An aspartate on one helix of the target stood out at the binding site, where both a strand and a helix of the starting binder converged on it. The target was a diadenosine tetraphosphate (Ap4A) hydrolase, or another HIT family hydrolase, from Marinomonas fungiae, and the sequence used may be one domain of it. All structures and binding effects described here were computed, not measured in a laboratory.

Target sequence: MFELDAVLERDSVWVGDFPLCQLRLINNRKAPWFILVPKCEEVEEIHHLDQEERVQLMAESCLVAETMQDIFSPDKLNVAAIGNKVRQLHLHHVARFESDECWPEPVWGKMTQEVYSEEELASILQKVTGLLADDLVTAYK

Starting binder, a 79-residue minibinder: MPELYLNRLHGGQSLVIVGDRPFVILPDGRAVPVEDLAAAGVPPEETRILEKLAELLSAEDLPVQDDEPYVRLAERLAR

Backbone model:
Amino acid sequence: MFELDAVLERDSVWVGDFPLCQLRLINNRKAPWFILVPKCEEVEEIHHLDQEERVQLMAESCLVAETMQDIFSPDKLNVAAIGNKVRQLHLHHVARFESDECWPEPVWGKMTQEVYSEEELASILQKVTGLLADDLVTAYK
Amino acid sequence: MPELYLNRLHGGQSLVIVGDRPFVILPDGRAVPVEDLAAAGVPPEETRILEKLAELLSAEDLPVQDDEPYVRLAERLAR
């Protein structure tokens, strides 16, 4: 049975489910930051997925990236699997701006957390799920 | 002087808001009101996505553009 890691659950907000992954928003208002978590047992690395799952992961990742480009118009997207603290596979997508706190450095291990207000969360979730309405199987309200 | 708010989109277009009216700058450079995208030859699926985006975003969601070409564009679109 798939179970989301407790740290990922604590530090992020559910956005919706794609066919393969949960889409979640990392609760840090300093940068729009989403993760895809494949709903697969005991998967820690991309190569643990089978070929069809890897293709599906990439398709879902590109939908997230396109949505983030349209909503946030970032200077760059950073896409990565790190996993040194939380071993469950989660693919990060971070909107980066030349004005952000860490530019040009990666955010991992460097960007400090500032949580969203309820109003900020509702707004960002509505925009993301609105654009992904035809792609998410289930979604935040 | 009217302000112009602009997002660059993944498909090479830009969503533009001037005076609370949404426009799309097409890859060929034309600035088209969102309600006229179909008449401008934008395919139906792309039109639907751009209309949805224009509904979801407002001026507060987009950065202001004040470089010279955008100032001239804002003045033209505000007429």
């Amino acid at each position: 049975m798939f179970e989301l890691d407790a740290v990922l659950e604590r530090d992020s907000v559910w956005v919706g489910d794609f066919p393969l992954c949960q889409l979640r928003l990392i609760n840090n208002r300093k940068a729009p930051w989403f993760i895809l978590v494949p709903k697969c047992e005991e998967v820690e690395e991309i190569h643990h997925l089978d070929q069809e799952e890897r293709v599906q992961l990439m398709a879902e990742s590109c939908l997230v990236a396109e949505t983030m480009q349209d909503i946030f118009s970032p200077d760059k997207l950073n896409v990565a699997a790190i996993g040194n603290k939380v071993r469950q596979l989660h693919l990060h997508h971070v909107a980066r701006f030349e004005s952000d706190e860490c530019w040009p450095e990666p955010v991992w291990g460097k960007m400090t957390q500032e949580v969203y207000s309820e109003e900020e969360l509702a707004s960002i979730l509505q925009k993301v799920t609105g654009l992904l309405a035809d792609d998410l199987v289930t979604a935040y309200k | 002087m009217p302000e112009l708010y602009l997002n660059r989109l993944h498909g090479g277009q830009s969503l533009v808001i001037v005076g609370d009216r949404p426009f799309v700058i097409l890859p060929d450079g034309r600035a088209v009101p969102v309600e006229d995208l179909a008449a401008a030859g934008v395919p139906p699926e792309e039109t639907r996505i751009l209309e949805k985006l224009a509904e979801l975003l407002s001026a507060e969601d987009l950065p202001v553009q004040d470089d010279e070409p955008y100032v001239r564009l804002a003045e033209r679109l505000a007429r």

That aspartate was D70. Binder residues N7 to H10, on the first strand, ran along target residues E66 to S73. The binder's first helix and the following loop, from R48 to D61, met D70 and a second stretch of the target, from K127 to D134. Each mutant was made from the best design so far, called the template, and compared with it. All edits were in the binder.

H10T, R48N and K52L together were predicted to render the binder far less potent than the template at binding the target. H10 had hydrogen-bonded to target D70 and rested against E66 and Q69, R48 had formed a salt bridge with target D134, and K52 had touched G130. The mutant could not be placed reliably, so the loss could not be traced to one edit.

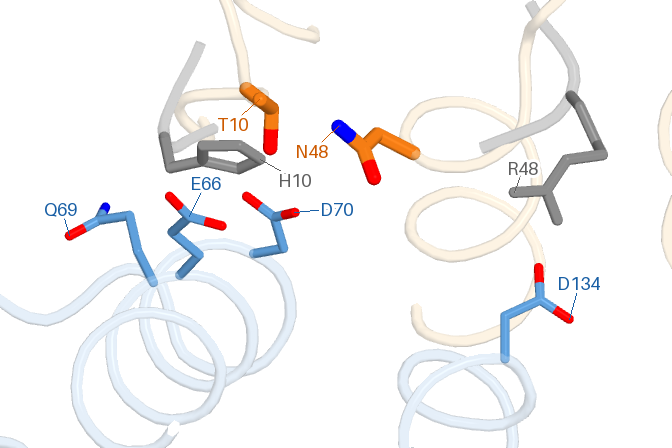
H10T and R48N overlaid on the template's pose near target E66, Q69, D70 and D134, with old side chains gray, new ones orange and target residues blue. Here and below, any dashes link polar atoms that lie close in one sampled model; only those that persist from model to model count as bonds in the text.

Swapped into the template, K52T, L53N and L57R severely impaired predicted binding. The original residues had lain against target G130, against D70 and L131, and against K127, respectively. No dependable binding position emerged. Plausibly, asparagine was too polar for the surface of L131 and arginine was repelled by K127.

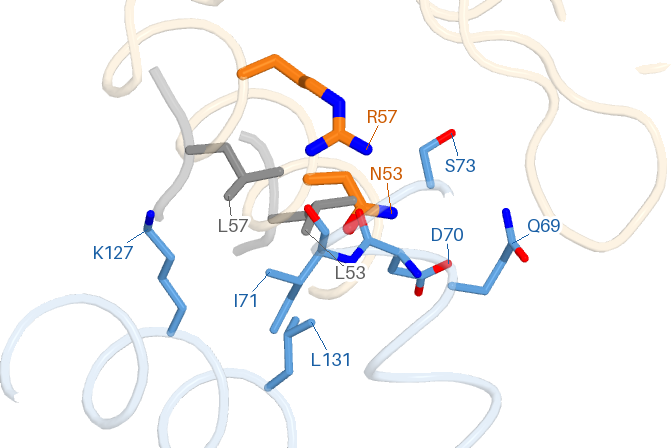
L53N and L57R overlaid on the template's pose near target Q69, D70, I71, S73, K127 and L131.

Per the model, binding after L6M and E55G moved upward, and this mutant became the template. Neither position, one in the first strand and one in the first helix, held a lasting contact with the target before or after. Binder K52 shifted its packing from target G130 to L131, but the contacts offered no clear explanation for the gain.

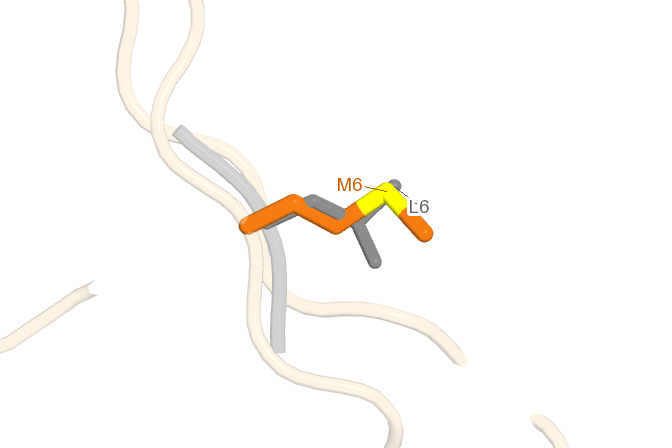
L6M, with no target residue close enough to be drawn.

R8N, K52E and L56T were predicted to make the binder much less potent, and its placement became uncertain. R8 had hydrogen-bonded through its backbone to target Q69 and S73, K52 had bonded to the backbone of G130, and L56 had covered G130 and L131. Glutamate cannot donate the bond that lysine did, and threonine offers less nonpolar surface than leucine, so either could have contributed.

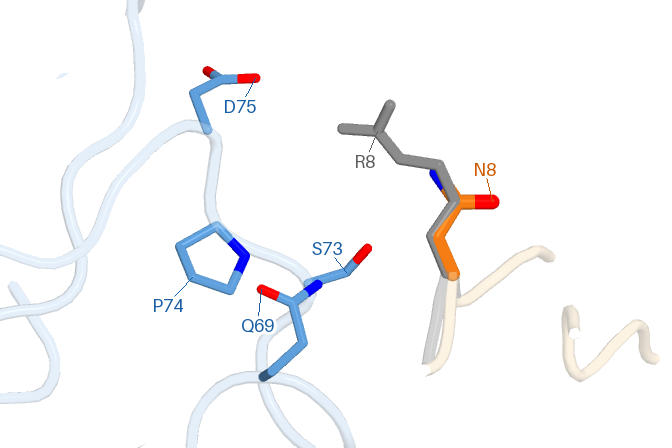
R8N overlaid on the template's pose near target Q69, S73, P74 and D75.

Introduced together, Q13M, P22R and I49R boosted predicted binding, and all three were carried forward. Positions 13 and 22, in the second and third strands, stayed off the interface. In the first helix, I49 had made no persistent contact, whereas R49 formed a salt bridge with target D70 and lay against L131. Arginine suited this spot, with a charged tip for the acid and a long stem for the leucine. It was the likeliest source of the gain, although it was not tested alone.

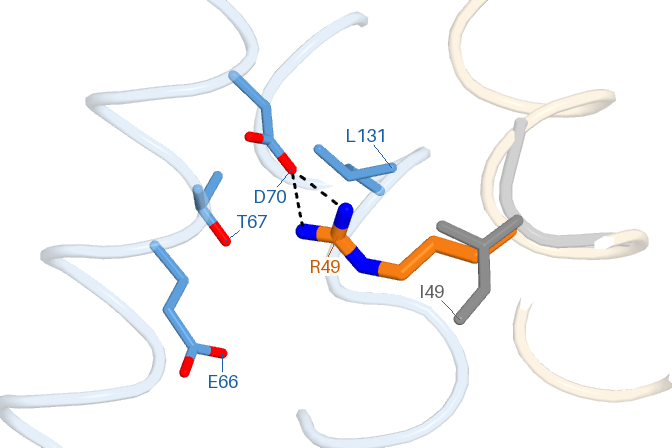
I49R with target E66, T67, D70 and L131.

Modelled binding after H10N moved downward, and the template was retained. Asparagine preserved the hydrogen bonds to target D70 and the contacts with E66 and Q69, and added a bond to the backbone of E66. It no longer packed against D70, however, which suggested that the histidine ring supplied a close fit that an extra hydrogen bond could not replace.

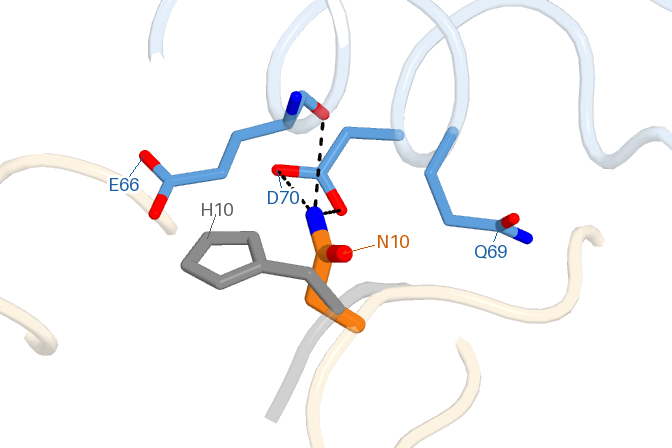
H10N with target E66, Q69 and D70.

N7D, L53S and D61F were predicted to leave the binder far less potent, with no trustworthy arrangement on the target. N7 had hydrogen-bonded to the backbone of target D70 and I71, L53 had sat against D70 and L131, and D61 had paired with K127. Each edit removed a relevant property: a hydrogen-bond donor, nonpolar bulk and a negative charge, respectively. Their shares of the loss could not be separated.

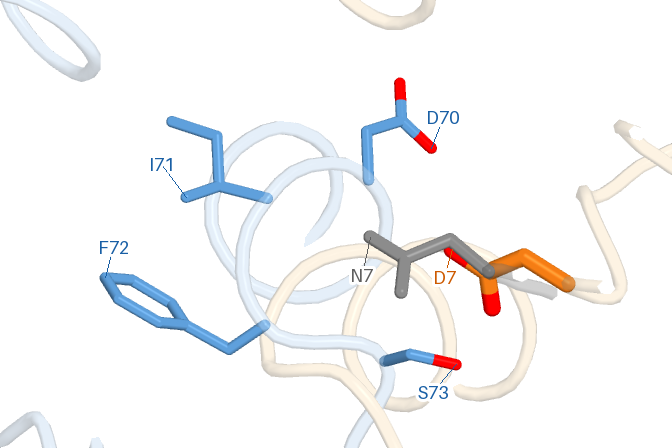
N7D overlaid on the template's pose near target D70, I71, F72 and S73.

Swapped into the template, G19E, E45K and V71Q improved predicted binding and were kept. These binder positions lay in a loop, the first helix and the second helix, and none engaged the target consistently in either form. The only change at the interface was that H10 lost contact with target Q69, which did not account for the improvement.

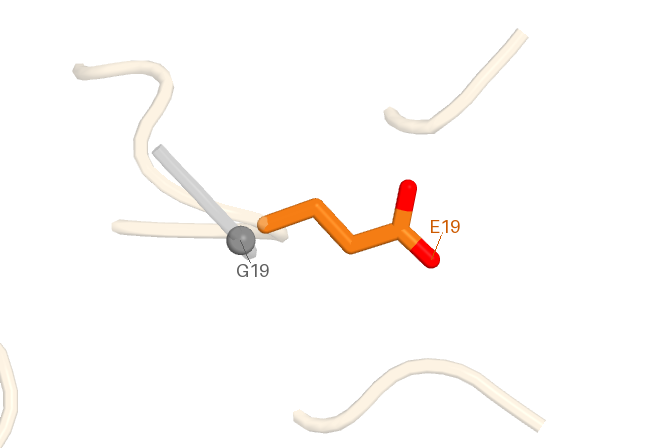
G19E, with no target residue close enough to be drawn.

Per the model, binding after L56H, L57I and D61N fell sharply. L56 had spanned target K127, G130 and L131, while histidine reached only K127. I57 lost the leucine's contact with K127, and neutral N61 lost the salt bridge to it. The binder's strand also shifted, as N7 traded its bond to the backbone of target I71 for one to S73, and R8 released S73. A loosened hold around K127 thus appeared to disturb the other side of the interface too.

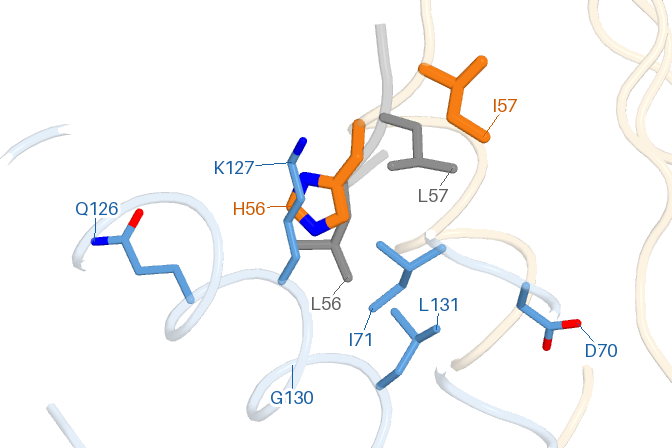
L56H and L57I with target D70, I71, Q126, K127, G130 and L131.

L9E, L57Y and D61S were expected to render the binder much less potent. L9 had rested on target D70, so glutamate there would have set two negative charges side by side. L57 and D61 had both engaged target K127, and serine could not retain the charge pairing. These explanations remained tentative because the model did not settle on a position for the mutant.

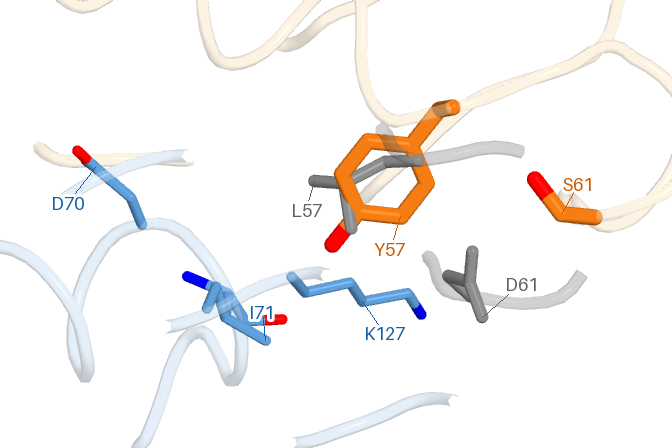
L57Y and D61S overlaid on the template's pose near target D70, I71 and K127.

On its own, R8K did not appreciably alter predicted binding and was not adopted. Lysine made the same backbone hydrogen bonds to target Q69 and S73 as arginine, consistent with a role that depended mainly on the main chain. Binder H10 regained contact with Q69 and K52 formed a salt bridge with target D134, without evident benefit.

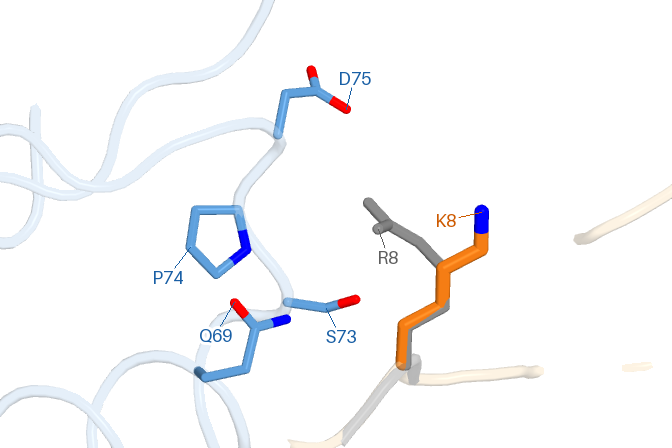
R8K with target Q69, S73, P74 and D75.

Computed binding after K52R moved neither up nor down to any clear degree, so lysine stayed. In this template, K52 only grazed target G130, L131, A133 and D134. Arginine lay against G130 and formed a salt bridge with D134. A charge pair at the rim of the site, where water competes for both partners, may have been worth little.

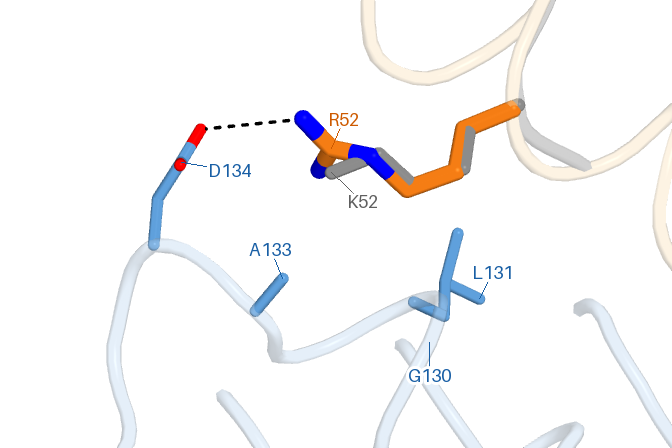
K52R with target G130, L131, A133 and D134.

L53K was predicted to make the binder far less potent. The leucine had fitted against target D70 and L131, and with lysine the complex could not be modelled with confidence. Although a positive charge near D70 might have seemed favorable, the result suggested that this position needed a nonpolar side chain.

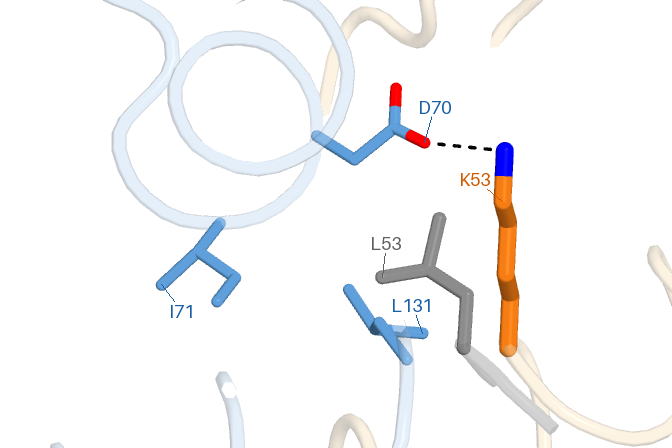
L53K with target D70, I71 and L131.

Swapped into the template, L53A also greatly impaired predicted binding. Alanine lost contact with target D70 and only brushed L131, while binder L56 came away from K127. R49 gained hydrogen bonds to target T67 and the backbone of L131, and H10 touched Q69, but these did not compensate. Taken with the lysine mutant, this implied that position 53 needed bulk as well as nonpolar character.

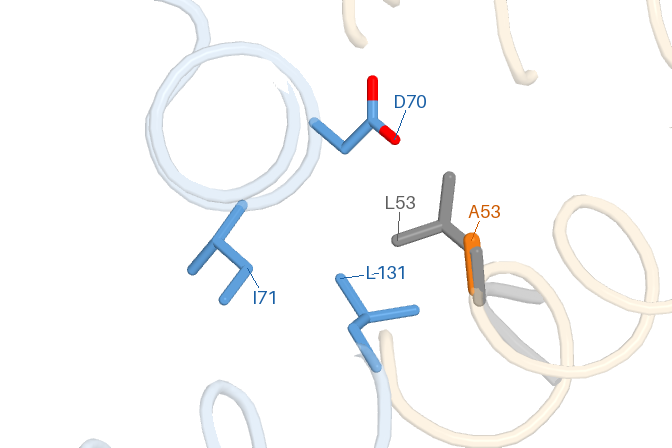
L53A with target D70, I71 and L131.

Per the model, binding after R49Y, L57I and D61S dropped steeply. Tyrosine still touched target L131 and lay against D70, but replaced the salt bridge with a hydrogen bond. I57 and S61 both lost hold of target K127, L56 left G130, and the strand again lost its bonds from N7 to I71 and from R8 to S73. A new salt bridge between binder K45 and target D135 did not offset this. The resemblance to the earlier mutant carrying L57I and D61N pointed to the loop, without clearing R49Y.

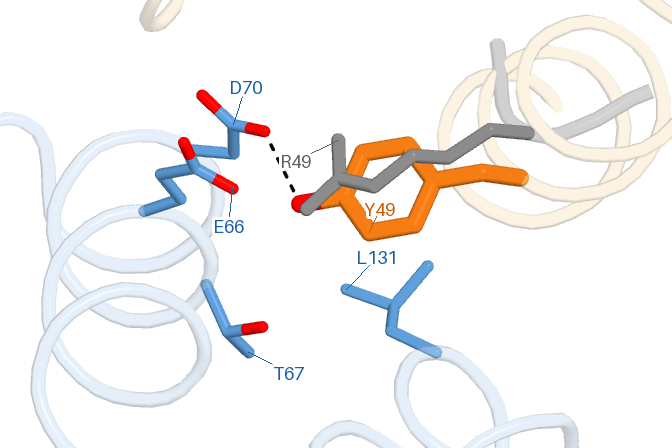
R49Y with target E66, T67, D70 and L131.

L62M was predicted to render the binder more potent, and the mutant became the template. Position 62 lay in the loop beside D61, and neither leucine nor methionine stayed in contact with the target. The gain belonged to this edit alone, but the contacts did not explain it.

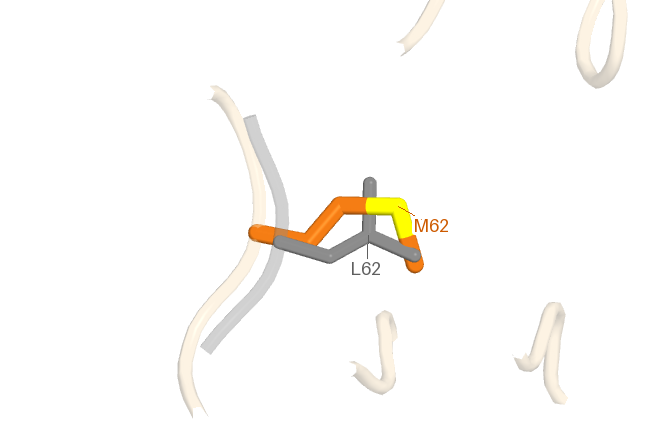
L62M, with no target residue close enough to be drawn.

Placed in the new template, E3R, N7R and Q71R strongly impaired predicted binding. Binder positions 3 and 71 remained away from the target. R7 kept the hydrogen bonds to the backbone of target D70 and I71 and bonded to S73, but neighboring R8 lost its backbone bond to S73 and a salt bridge it had by then formed with D75. K52 also lost its bond to G130. Salt bridges from binder K45 and R48 to target D135 and D134 did not make up the difference.

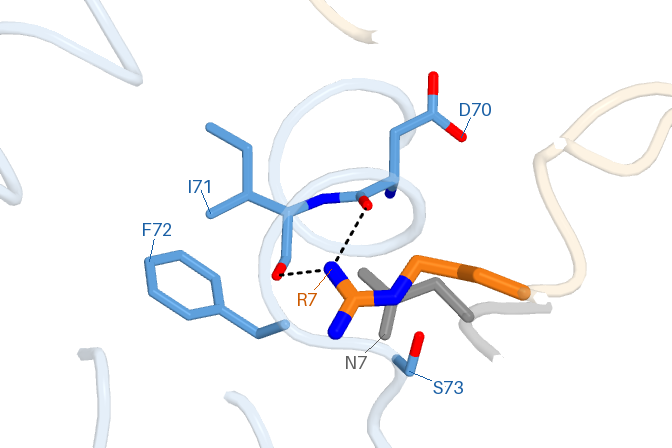
N7R from the triple mutant, with target D70, I71, F72 and S73.

Modelled binding after N7F moved far downward. Phenylalanine could not reproduce the hydrogen bonds from asparagine to the backbone of target D70 and I71, and it made only glancing contact with I71 and S73. Binder R49 also came away from target L131, and L57 from K127. The ring appeared to remove a polar anchor without finding a surface to lie against.

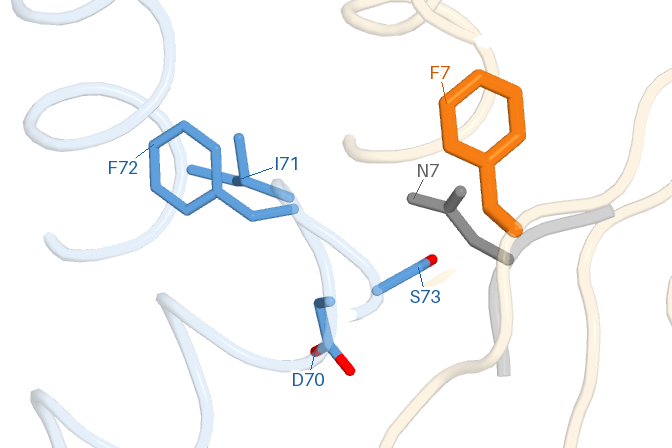
N7F with target D70, I71, F72 and S73.

N7R alone was predicted to render the binder far less potent, so this edit was sufficient for a large loss. Arginine retained the bonds to the backbone of target D70 and I71 and the contact with S73. However, R8 lost its backbone bonds to Q69 and S73 and its salt bridge with D75, while K45 and R48 gained contacts with target D134 and D135. The longer side chain probably reached the same atoms only by displacing the strand.

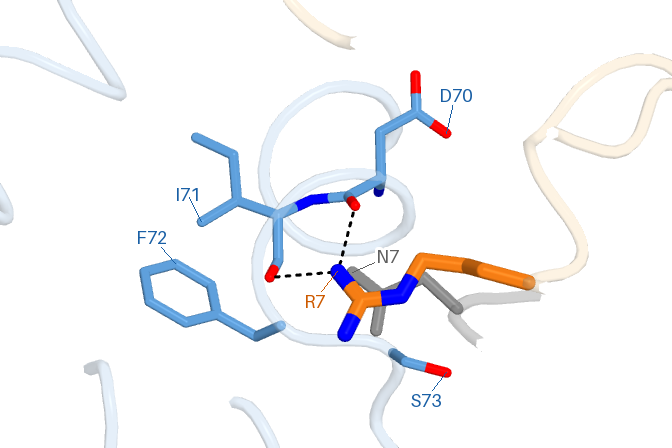
N7R as a single edit, with target D70, I71, F72 and S73.

The best design overall was the template established by L62M. It carried L6M, Q13M, G19E, P22R, E45K, I49R, E55G, L62M and V71Q, and was predicted to bind far better than the starting binder, with a confidently modelled interface. Of these edits, only I49R lay in that interface.

Final binder: MPELYMNRLHGGMSLVIVEDRRFVILPDGRAVPVEDLAAAGVPPKETRRLEKLAGLLSAEDMPVQDDEPYQRLAERLAR

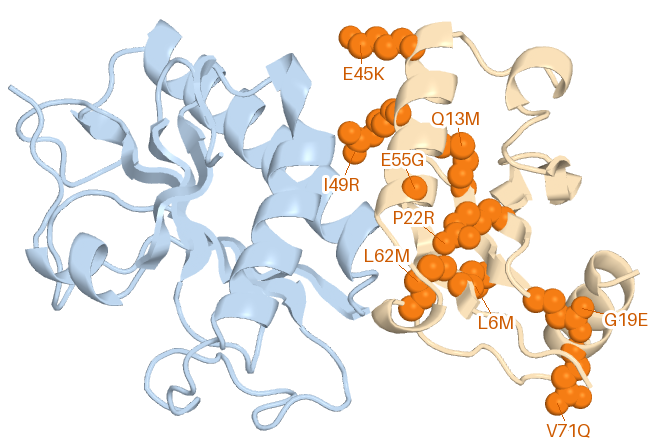
The whole final complex, with the target pale blue, the binder pale orange and side chains that differ from the start shown as orange spheres.

Overall, the predictions favored a binder that surrounded target D70 while holding L131 and K127. On the binder's strand, they favored a compact hydrogen-bond donor, asparagine, at position 7 and histidine over asparagine at 10. Position 8 bonded through its backbone and accepted arginine or lysine. On the helix, they favored a bulky nonpolar leucine at 53 and, on evidence from combined edits, arginine at 49 to span D70 and L131, while lysine and arginine served about equally at 52. Leucines at 9, 56 and 57 and an aspartate at 61, opposite K127, appeared worth preserving, although none was varied alone. The predictions argued against long or aromatic side chains at 7, small or charged ones at 53, loosening the hold on K127, and trading the strand's backbone bonds for salt bridges at the rim.